Designing a minibinder against Secreted in xylem 5

The site considered here, on Secreted in xylem 5 from leotiomyceta, poses a problem of mixed chemistry. Its strands and loops place tyrosines and valines among arginine, lysine and aspartate, so a binder must cover nonpolar surface while accommodating charged groups and backbone that can hydrogen-bond. All structures and binding outcomes below come from model predictions, and none is an experimental measurement.

The target sequence is: MVKFTATLVAALAVFAPAAEAKTCKKSLTYCGYILLQRGNYYDQIRGALSDAGKPNNDPNWINQSRFYCVGGSDGSIRYVDHCSNCKNGGNGHSDFC

The 65-residue starting binder is: EEEEEEAERRRQFIKHNKKWIKQKYKKQNKSSGSSSSLSDDDFEKLLKSMSQEDFQKFLDSISDY

The two are predicted to dock like this:
């Protein structure tokens, strides 16, 4: 009498390759220097500052401004504001002034 | 604290991006006519009147252009 002590169902495989570890997380707001640590955002940061009419060649503005991650197919960021000392909010949280 | 900070981020975002949002909104609503094309100030008030959840849904809808 055969009883299946366990034919286990291999629950697969949910690791499709962890794809975009570098991209910003949609709807979060980031300090510029945090974005630069996450990926190749320098040009996007300068573009967002320029669109907002802000200095785009000043390291303080580049590092200490906050940017909203728009996400989606655009993948773009948008200028939010400029902090005197922008702080990392931690994993899963927006950064703050 | 977190709600207060989020409200400030939203306020600053709207302040600095209202033209961009308005342009995206106009493209999305081209068939609805220009009667919803408001002044920048009126559009800003509309955006500020939304709940955070509705505002986020709105941003998602225009970002997929």
């Amino acid at each position: 009498m055969v009883k299946f002590t366990a034919t286990l169902v291999a629950a697969l495989a949910v690791f499709a390759p962890a794809a975009e570890a570098k991209t910003c997380k949609k709807s979060l707001t980031y300090c510029g220097y945090i974005l630069l640590q996450r990926g190749n955002y320098y040009d996007q940061i300068r573009g967002a500052l320029s669109d907002a009419g802000k200095p785009n060649n000043d390291p303080n503005w580049i590092n200490q401004s906050r940017f909203y991650c728009v996400g989606g197919s655009d993948g773009s960021i948008r200028y939010v504001d400029h902090c005197s000392n922008c702080k990392n909010g931690g994993n899963g949280h927006s950064d703050f002034c | 604290e977190e709600e207060e900070e989020e409200a400030e981020r939203r306020r600053q975002f709207i302040k600095h991006n209202k033209k961009w949002i308005k342009q995206k909104y106009k493209k999305q609503n081209k068939s609805s006519g220009s009667s919803s094309s408001l002044s920048d100030d009126d559009f800003e008030k509309l955006l500020k009147s939304m709940s955070q959840e509705d505002f986020q849904k709105f941003l998602d809808s225009i970002s997929d252009y």

The binder meets the target with its first and third helices. From the first, E5, R9, Q12, F13, H16, N17, W20 and K24 make contact, many of them with the target strand running from R78 to D81. From the third, Q56 and L59 meet target Y68, and D60 meets target K26. Every replacement is in the binder. Each variant is made from, and compared with, the working design, meaning the best one so far.

1. With N17->P in the first helix and L59->N in the third, predicted binding is much weaker. N17 hydrogen-bonds to target R78 and the backbone of target Y79, while L59 rests against target Y68. The variant cannot be placed reliably on the target. Proline lacks those hydrogen-bonding groups and disrupts helices, and asparagine is a poor substitute for a nonpolar contact, so either could be responsible. The working design stays.

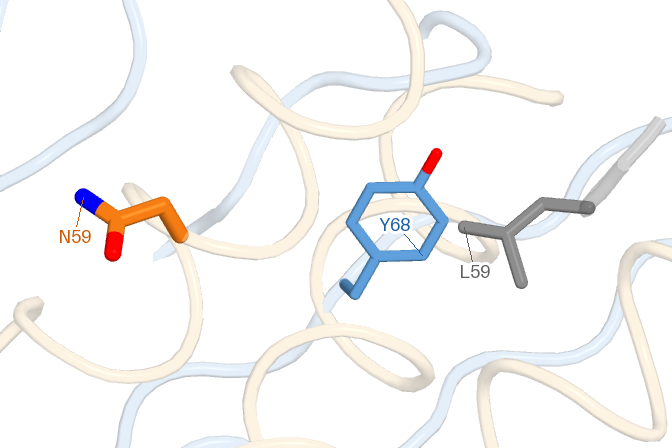
L59->N near target Y68, with the variant overlaid on the earlier pose, the old side chain in gray, the new one in orange and target residues in blue. Each close-up shows one of several predicted models, with close polar atoms joined by dashes; the text counts only contacts that most of the models share.

2. Q56->T, in the third helix, leaves predicted binding about the same. Glutamine hydrogen-bonds to target Y68, whereas the shorter threonine only grazes Y68 and S27 of the target. That bond appears dispensable, and the replacement is not kept.

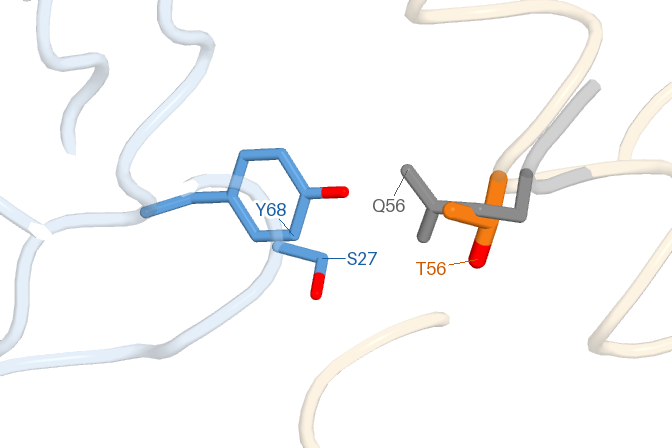
Q56->T beside target S27 and Y68.

3. The replacement Q56->E is computed to be roughly neutral. Glutamate gives up the bond to target Y68 and lies against target S27, while binder F13 gains contact with target V80. Position 56 seems to tolerate a charge as well as a shorter side chain. Q56 stays.

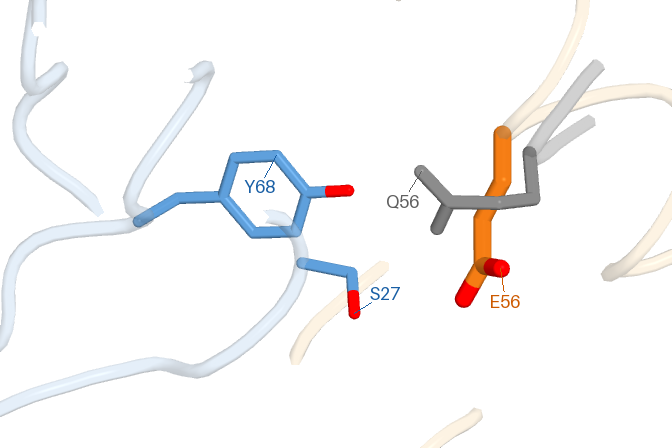
Q56->E with target S27 and Y68.

4. Under Q12->D and D60->N, the modelled interface deteriorates sharply. In the working design, Q12 of the first helix lies against target V80 and D81, and D60 of the third against target K26. The variant has no dependable placement. An aspartate beside target D81 could be repelled, but the two replacements are not separated here. Both are dropped.

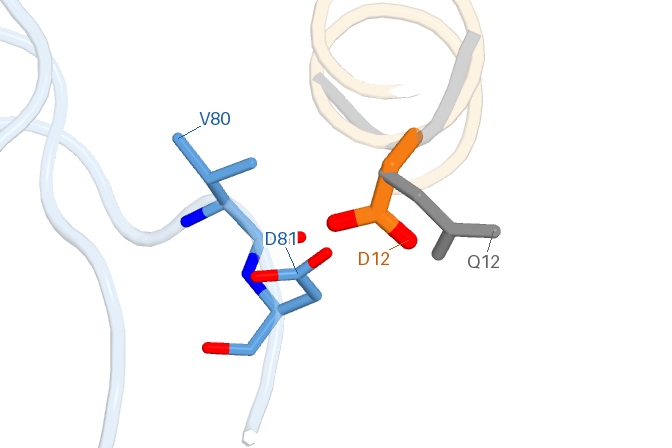
Q12->D near target V80 and D81, with the variant overlaid on the earlier pose.

5. Combining L59->I with D64->N makes predicted binding stronger. Leucine touches target Y68, and isoleucine reaches both Y68 and V70, plausibly a better fit to this nonpolar patch. Position 64, in the terminal loop, skims target G72 and S73 before and only G72 after. Binder Q56 also settles against target S27. Neither replacement can take the credit alone, and both enter the working design.

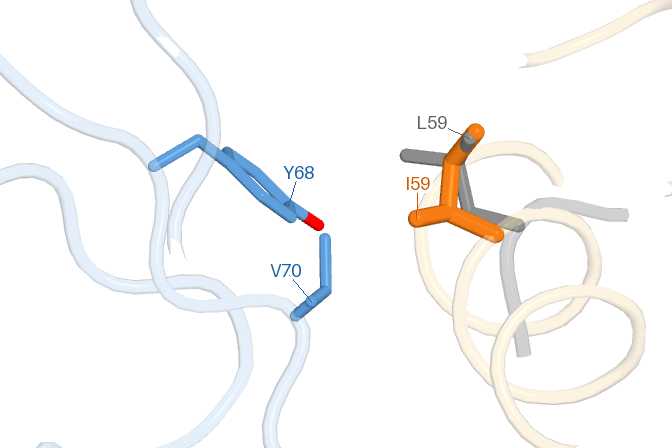
L59->I with target Y68 and V70.

6. The pair F13->L and N17->F, both in the first helix, is computed to be strongly unfavorable. F13 lies against target Y68 and R78, and N17 hydrogen-bonds to the R78–Y79 stretch. The variant binds in a different pose, with L13 against target S27 and F17 lacking a lasting partner. Losing the aromatic ring, the amide or both may explain the shift. Neither replacement is kept.

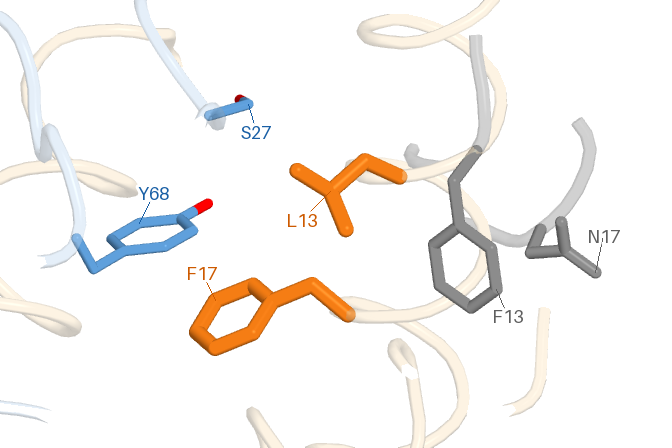
F13->L and N17->F with target S27 and Y68, the earlier binder overlaid on the variant's pose.

7. Predicted binding is far weaker with H16->K and S63->N. H16, in the first helix, leans on target Y79 and hydrogen-bonds to the backbone of target V80, while S63, in the third, touches target V70. No trustworthy pose emerges for the variant. A flexible lysine may be unable to do both jobs of the histidine ring, though N63 could also contribute. The pair is discarded.

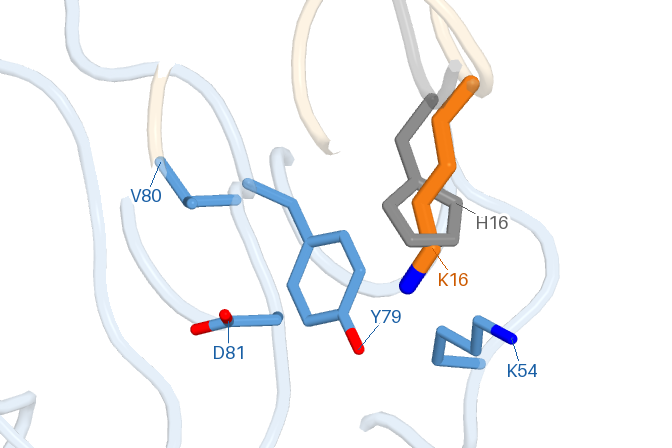
H16->K near target K54, Y79, V80 and D81, with the variant overlaid on the earlier pose.

8. With S63->V, the modelled interface neither improves nor deteriorates appreciably. Valine keeps serine's contact with target V70 and adds G72. Elsewhere, binder F13 reaches target V70, binder Q52 hydrogen-bonds to target Y68, and binder Q56 meets target K26. Added contacts evidently need not strengthen predicted binding, and S63 stays.

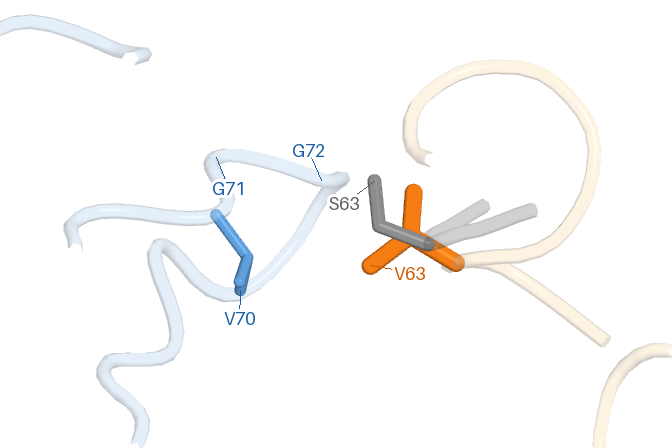
S63->V beside target V70, G71 and G72.

9. E2->T, in the loop at the binder's N-terminus, is computed to be favorable. Neither side chain holds a persistent target contact, but the neighbors rearrange. The salt bridge to target R66 passes from binder E5 to E1, and binder R9 gains a hydrogen bond to target T29 while leaving target S94. The benefit may be indirect, arising from how this acidic end of the chain settles. T2 joins the working design.

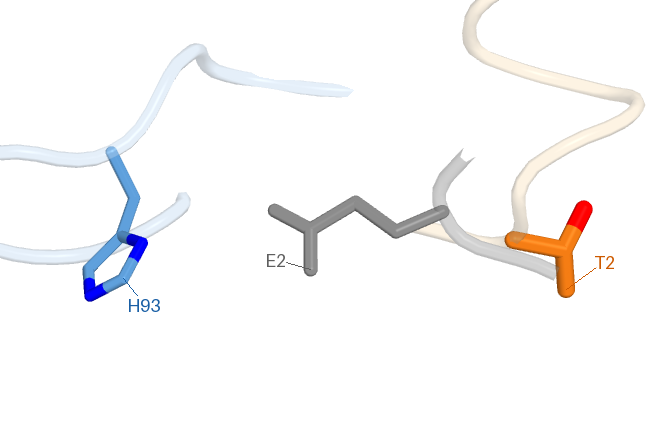
E2->T with target H93.

10. Q12->N makes predicted binding much weaker. Glutamine lies against target V80 and D81, but asparagine finds no stable contact and the binder adopts another pose. The two differ by just one methylene, which suggests that this spot needs glutamine's particular combination of reach and polarity. Q12 is retained.

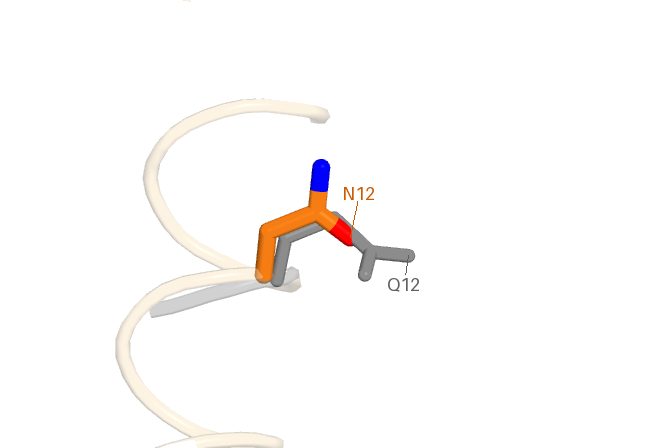
Q12->N, with the earlier binder overlaid on the variant's pose and no target residue near enough to draw.

11. The modelled interface deteriorates greatly with N17->V. Asparagine's hydrogen bonds to target R78 and the backbone of target Y79 disappear, valine forms no lasting contact, and the pose changes. Valine is similar in size but has no polar side-chain atoms, so the amide is probably what counts. This loss alone might account for variants 1 and 6. N17 stays.

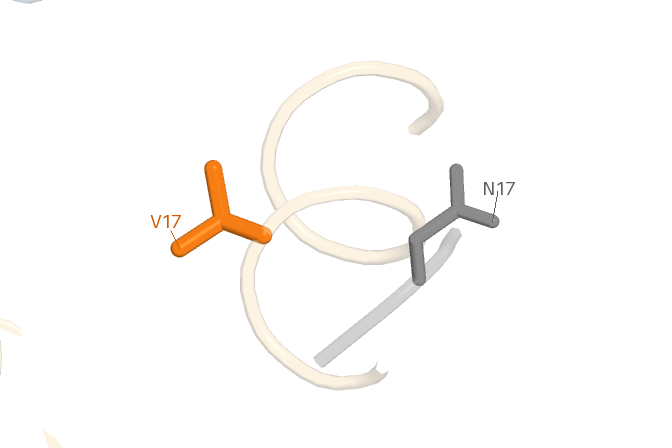
N17->V, with the earlier binder overlaid on the variant's pose and no target residue within drawing range.

12. For D60->N, predicted binding is essentially unchanged. Aspartate forms a salt bridge with target K26, while neutral asparagine only brushes K26 and V70 of the target. Binder S63 gains a hydrogen bond to the backbone of target V70, perhaps compensating. This points to Q12->D as the likelier cause in variant 4, although the working design has changed since. D60 remains.

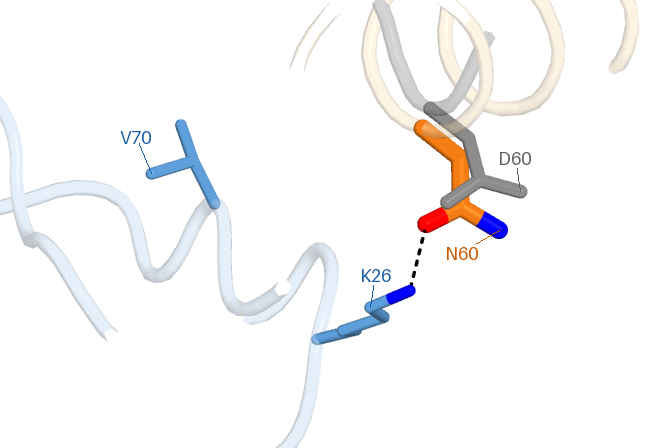
D60->N with target K26 and V70.

13. With the loop replacements E1->D and S34->K, the modelled interface improves. E1 forms a salt bridge with target R66 and touches target F96, whereas D1 merely skims target S94. Position 34 has no regular target contact either way. Binder R9 also loses its hydrogen bond to target T29, and binder F13 its contact with target V80. The contacts do not explain the gain, nor show which replacement produces it. Both are carried forward.

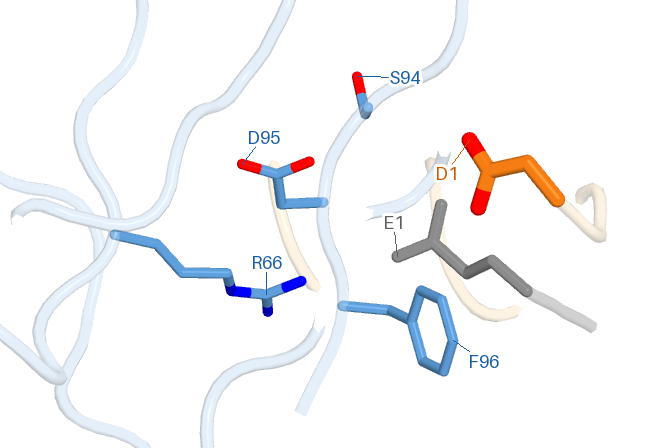
E1->D near target R66, S94, D95 and F96.

14. Together, Q12->N and E44->K are computed to be highly unfavorable. Position 12 again loses target V80 and D81 as the binder changes pose. Position 44, in the second helix, makes no sustained target contact with either charge. Variant 10 suggests that Q12->N is enough to cause this, and neither replacement is adopted.

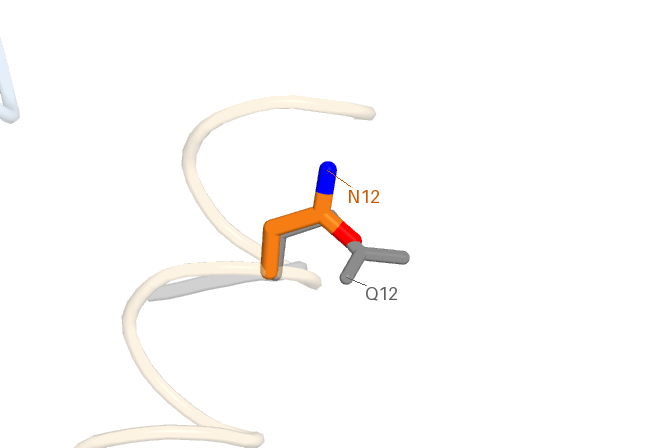
Q12->N, shown with the earlier binder on the variant's pose and no target residue close enough to include.

15. N17->K with K24->E gives far weaker predicted binding. N17 supplies the hydrogen bonds to target R78 and Y79. K24, further along the first helix, starts out in a salt bridge with target D74 but has no firm contact in the working design. The variant's placement is uncertain. Losing the amide is the likelier cause, and lysine would also bring positive charge toward target R78. The working design stands.

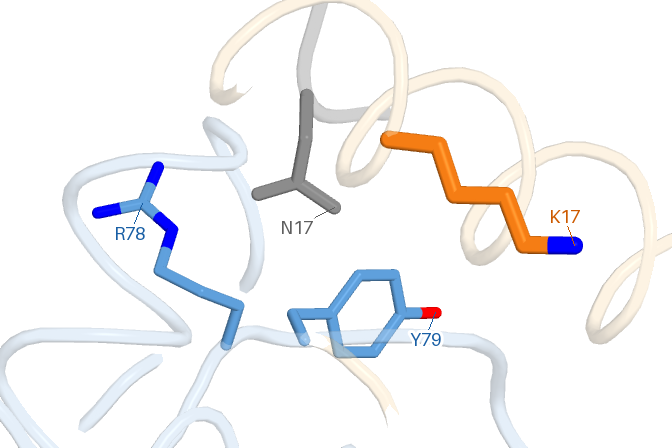
N17->K near target R78 and Y79, with the variant overlaid on the earlier pose.

16. When R9->Y accompanies N17->F, the modelled interface deteriorates severely. R9, in the first helix, lies against target T29 and R66, despite sharing the latter's positive charge. In the variant's altered pose, Y9 meets a different patch, target F15, Q37, R38 and G39, and F17 has no consistent partner. Since removing N17 is costly by itself, this says little about tyrosine at position 9. Both replacements are set aside.

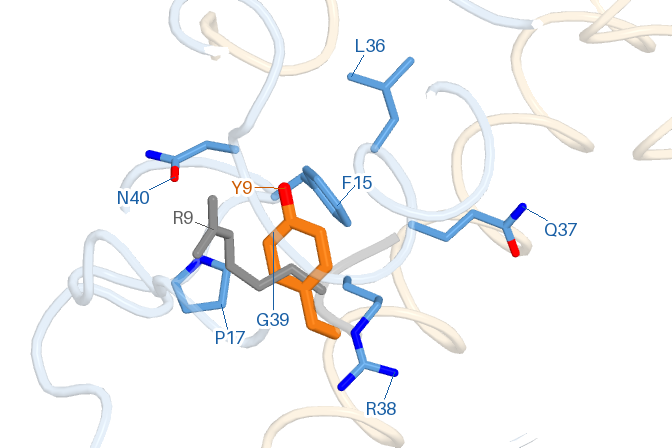
R9->Y among target F15, Q37, R38, G39 and their neighbors, with the earlier binder overlaid on the variant's pose.

17. Q12->N, made alone in the current working design, is computed to be very unfavorable. As in variant 10, the contacts with target V80 and D81 vanish and the pose shifts. The preference for glutamine thus survives the replacements at positions 1 and 34, and Q12 stays.

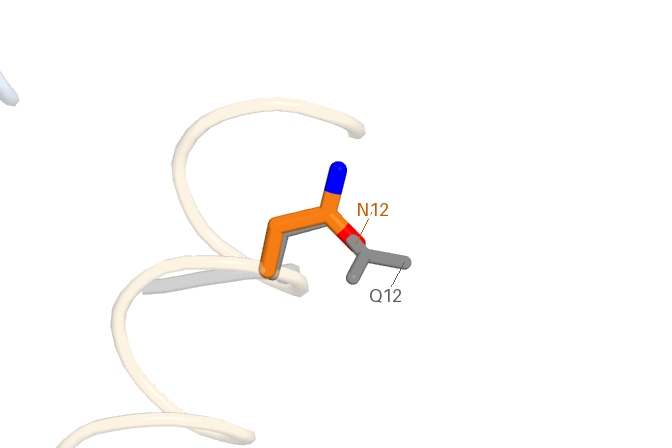
Q12->N, with the earlier binder laid over the variant's pose and no target residue near enough to show.

18. With Q12->M and K24->R, predicted binding is much weaker. Methionine does not keep glutamine's contacts with target V80 and D81. In the changed pose, R24 hydrogen-bonds to target N85, where K24 had no stable partner. Methionine has roughly glutamine's length but no amide, hinting that reach alone is insufficient, though R24 may also favor the new pose. Neither is kept.

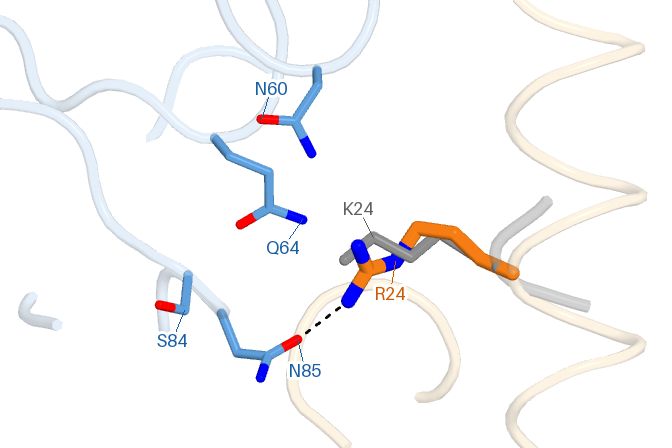
K24->R near target N60, Q64, S84 and N85, with the earlier binder overlaid on the variant's pose.

The best design overall is variant 13, which carries E1->D, E2->T, S34->K, L59->I and D64->N. Its predicted binding is much stronger than the starting binder's, and its interface is modelled with confidence.

Its sequence is: DTEEEEAERRRQFIKHNKKWIKQKYKKQNKSSGKSSSLSDDDFEKLLKSMSQEDFQKFIDSISNY

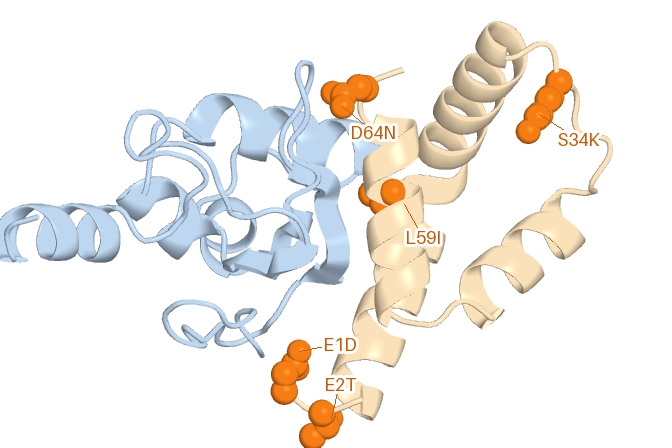
The whole final complex, with the target in pale blue, the binder in pale orange and side chains that differ from the start as orange spheres.

The predictions favor a binder whose first helix fits closely along the target's R78–D81 strand. The clearest preferences are glutamine at binder position 12, against target V80 and D81, and asparagine at 17, hydrogen-bonding to target R78 and the backbone of Y79. Around them, binder H16 meets target Y79 and the V80 backbone, binder F13 covers target Y68, V70 and R78, binder W20 covers target V70 and R78, and binder R9 lies against target T29 and R66. Keeping these rings and the arginine is prudent, although F13, H16 and R9 are changed only in pairs and W20 is never varied.

On the third helix, the predictions are consistent with a nonpolar side chain such as isoleucine at 59, against target V70. They are permissive at 56 (glutamine, threonine or glutamate), 60 (aspartate or asparagine) and 63 (serine or valine). Loop positions with little target contact are also worth varying. What the predictions disfavor is shortening Q12 or exchanging the N17 amide for a nonpolar side chain, and every variant that alters either position has much weaker predicted binding.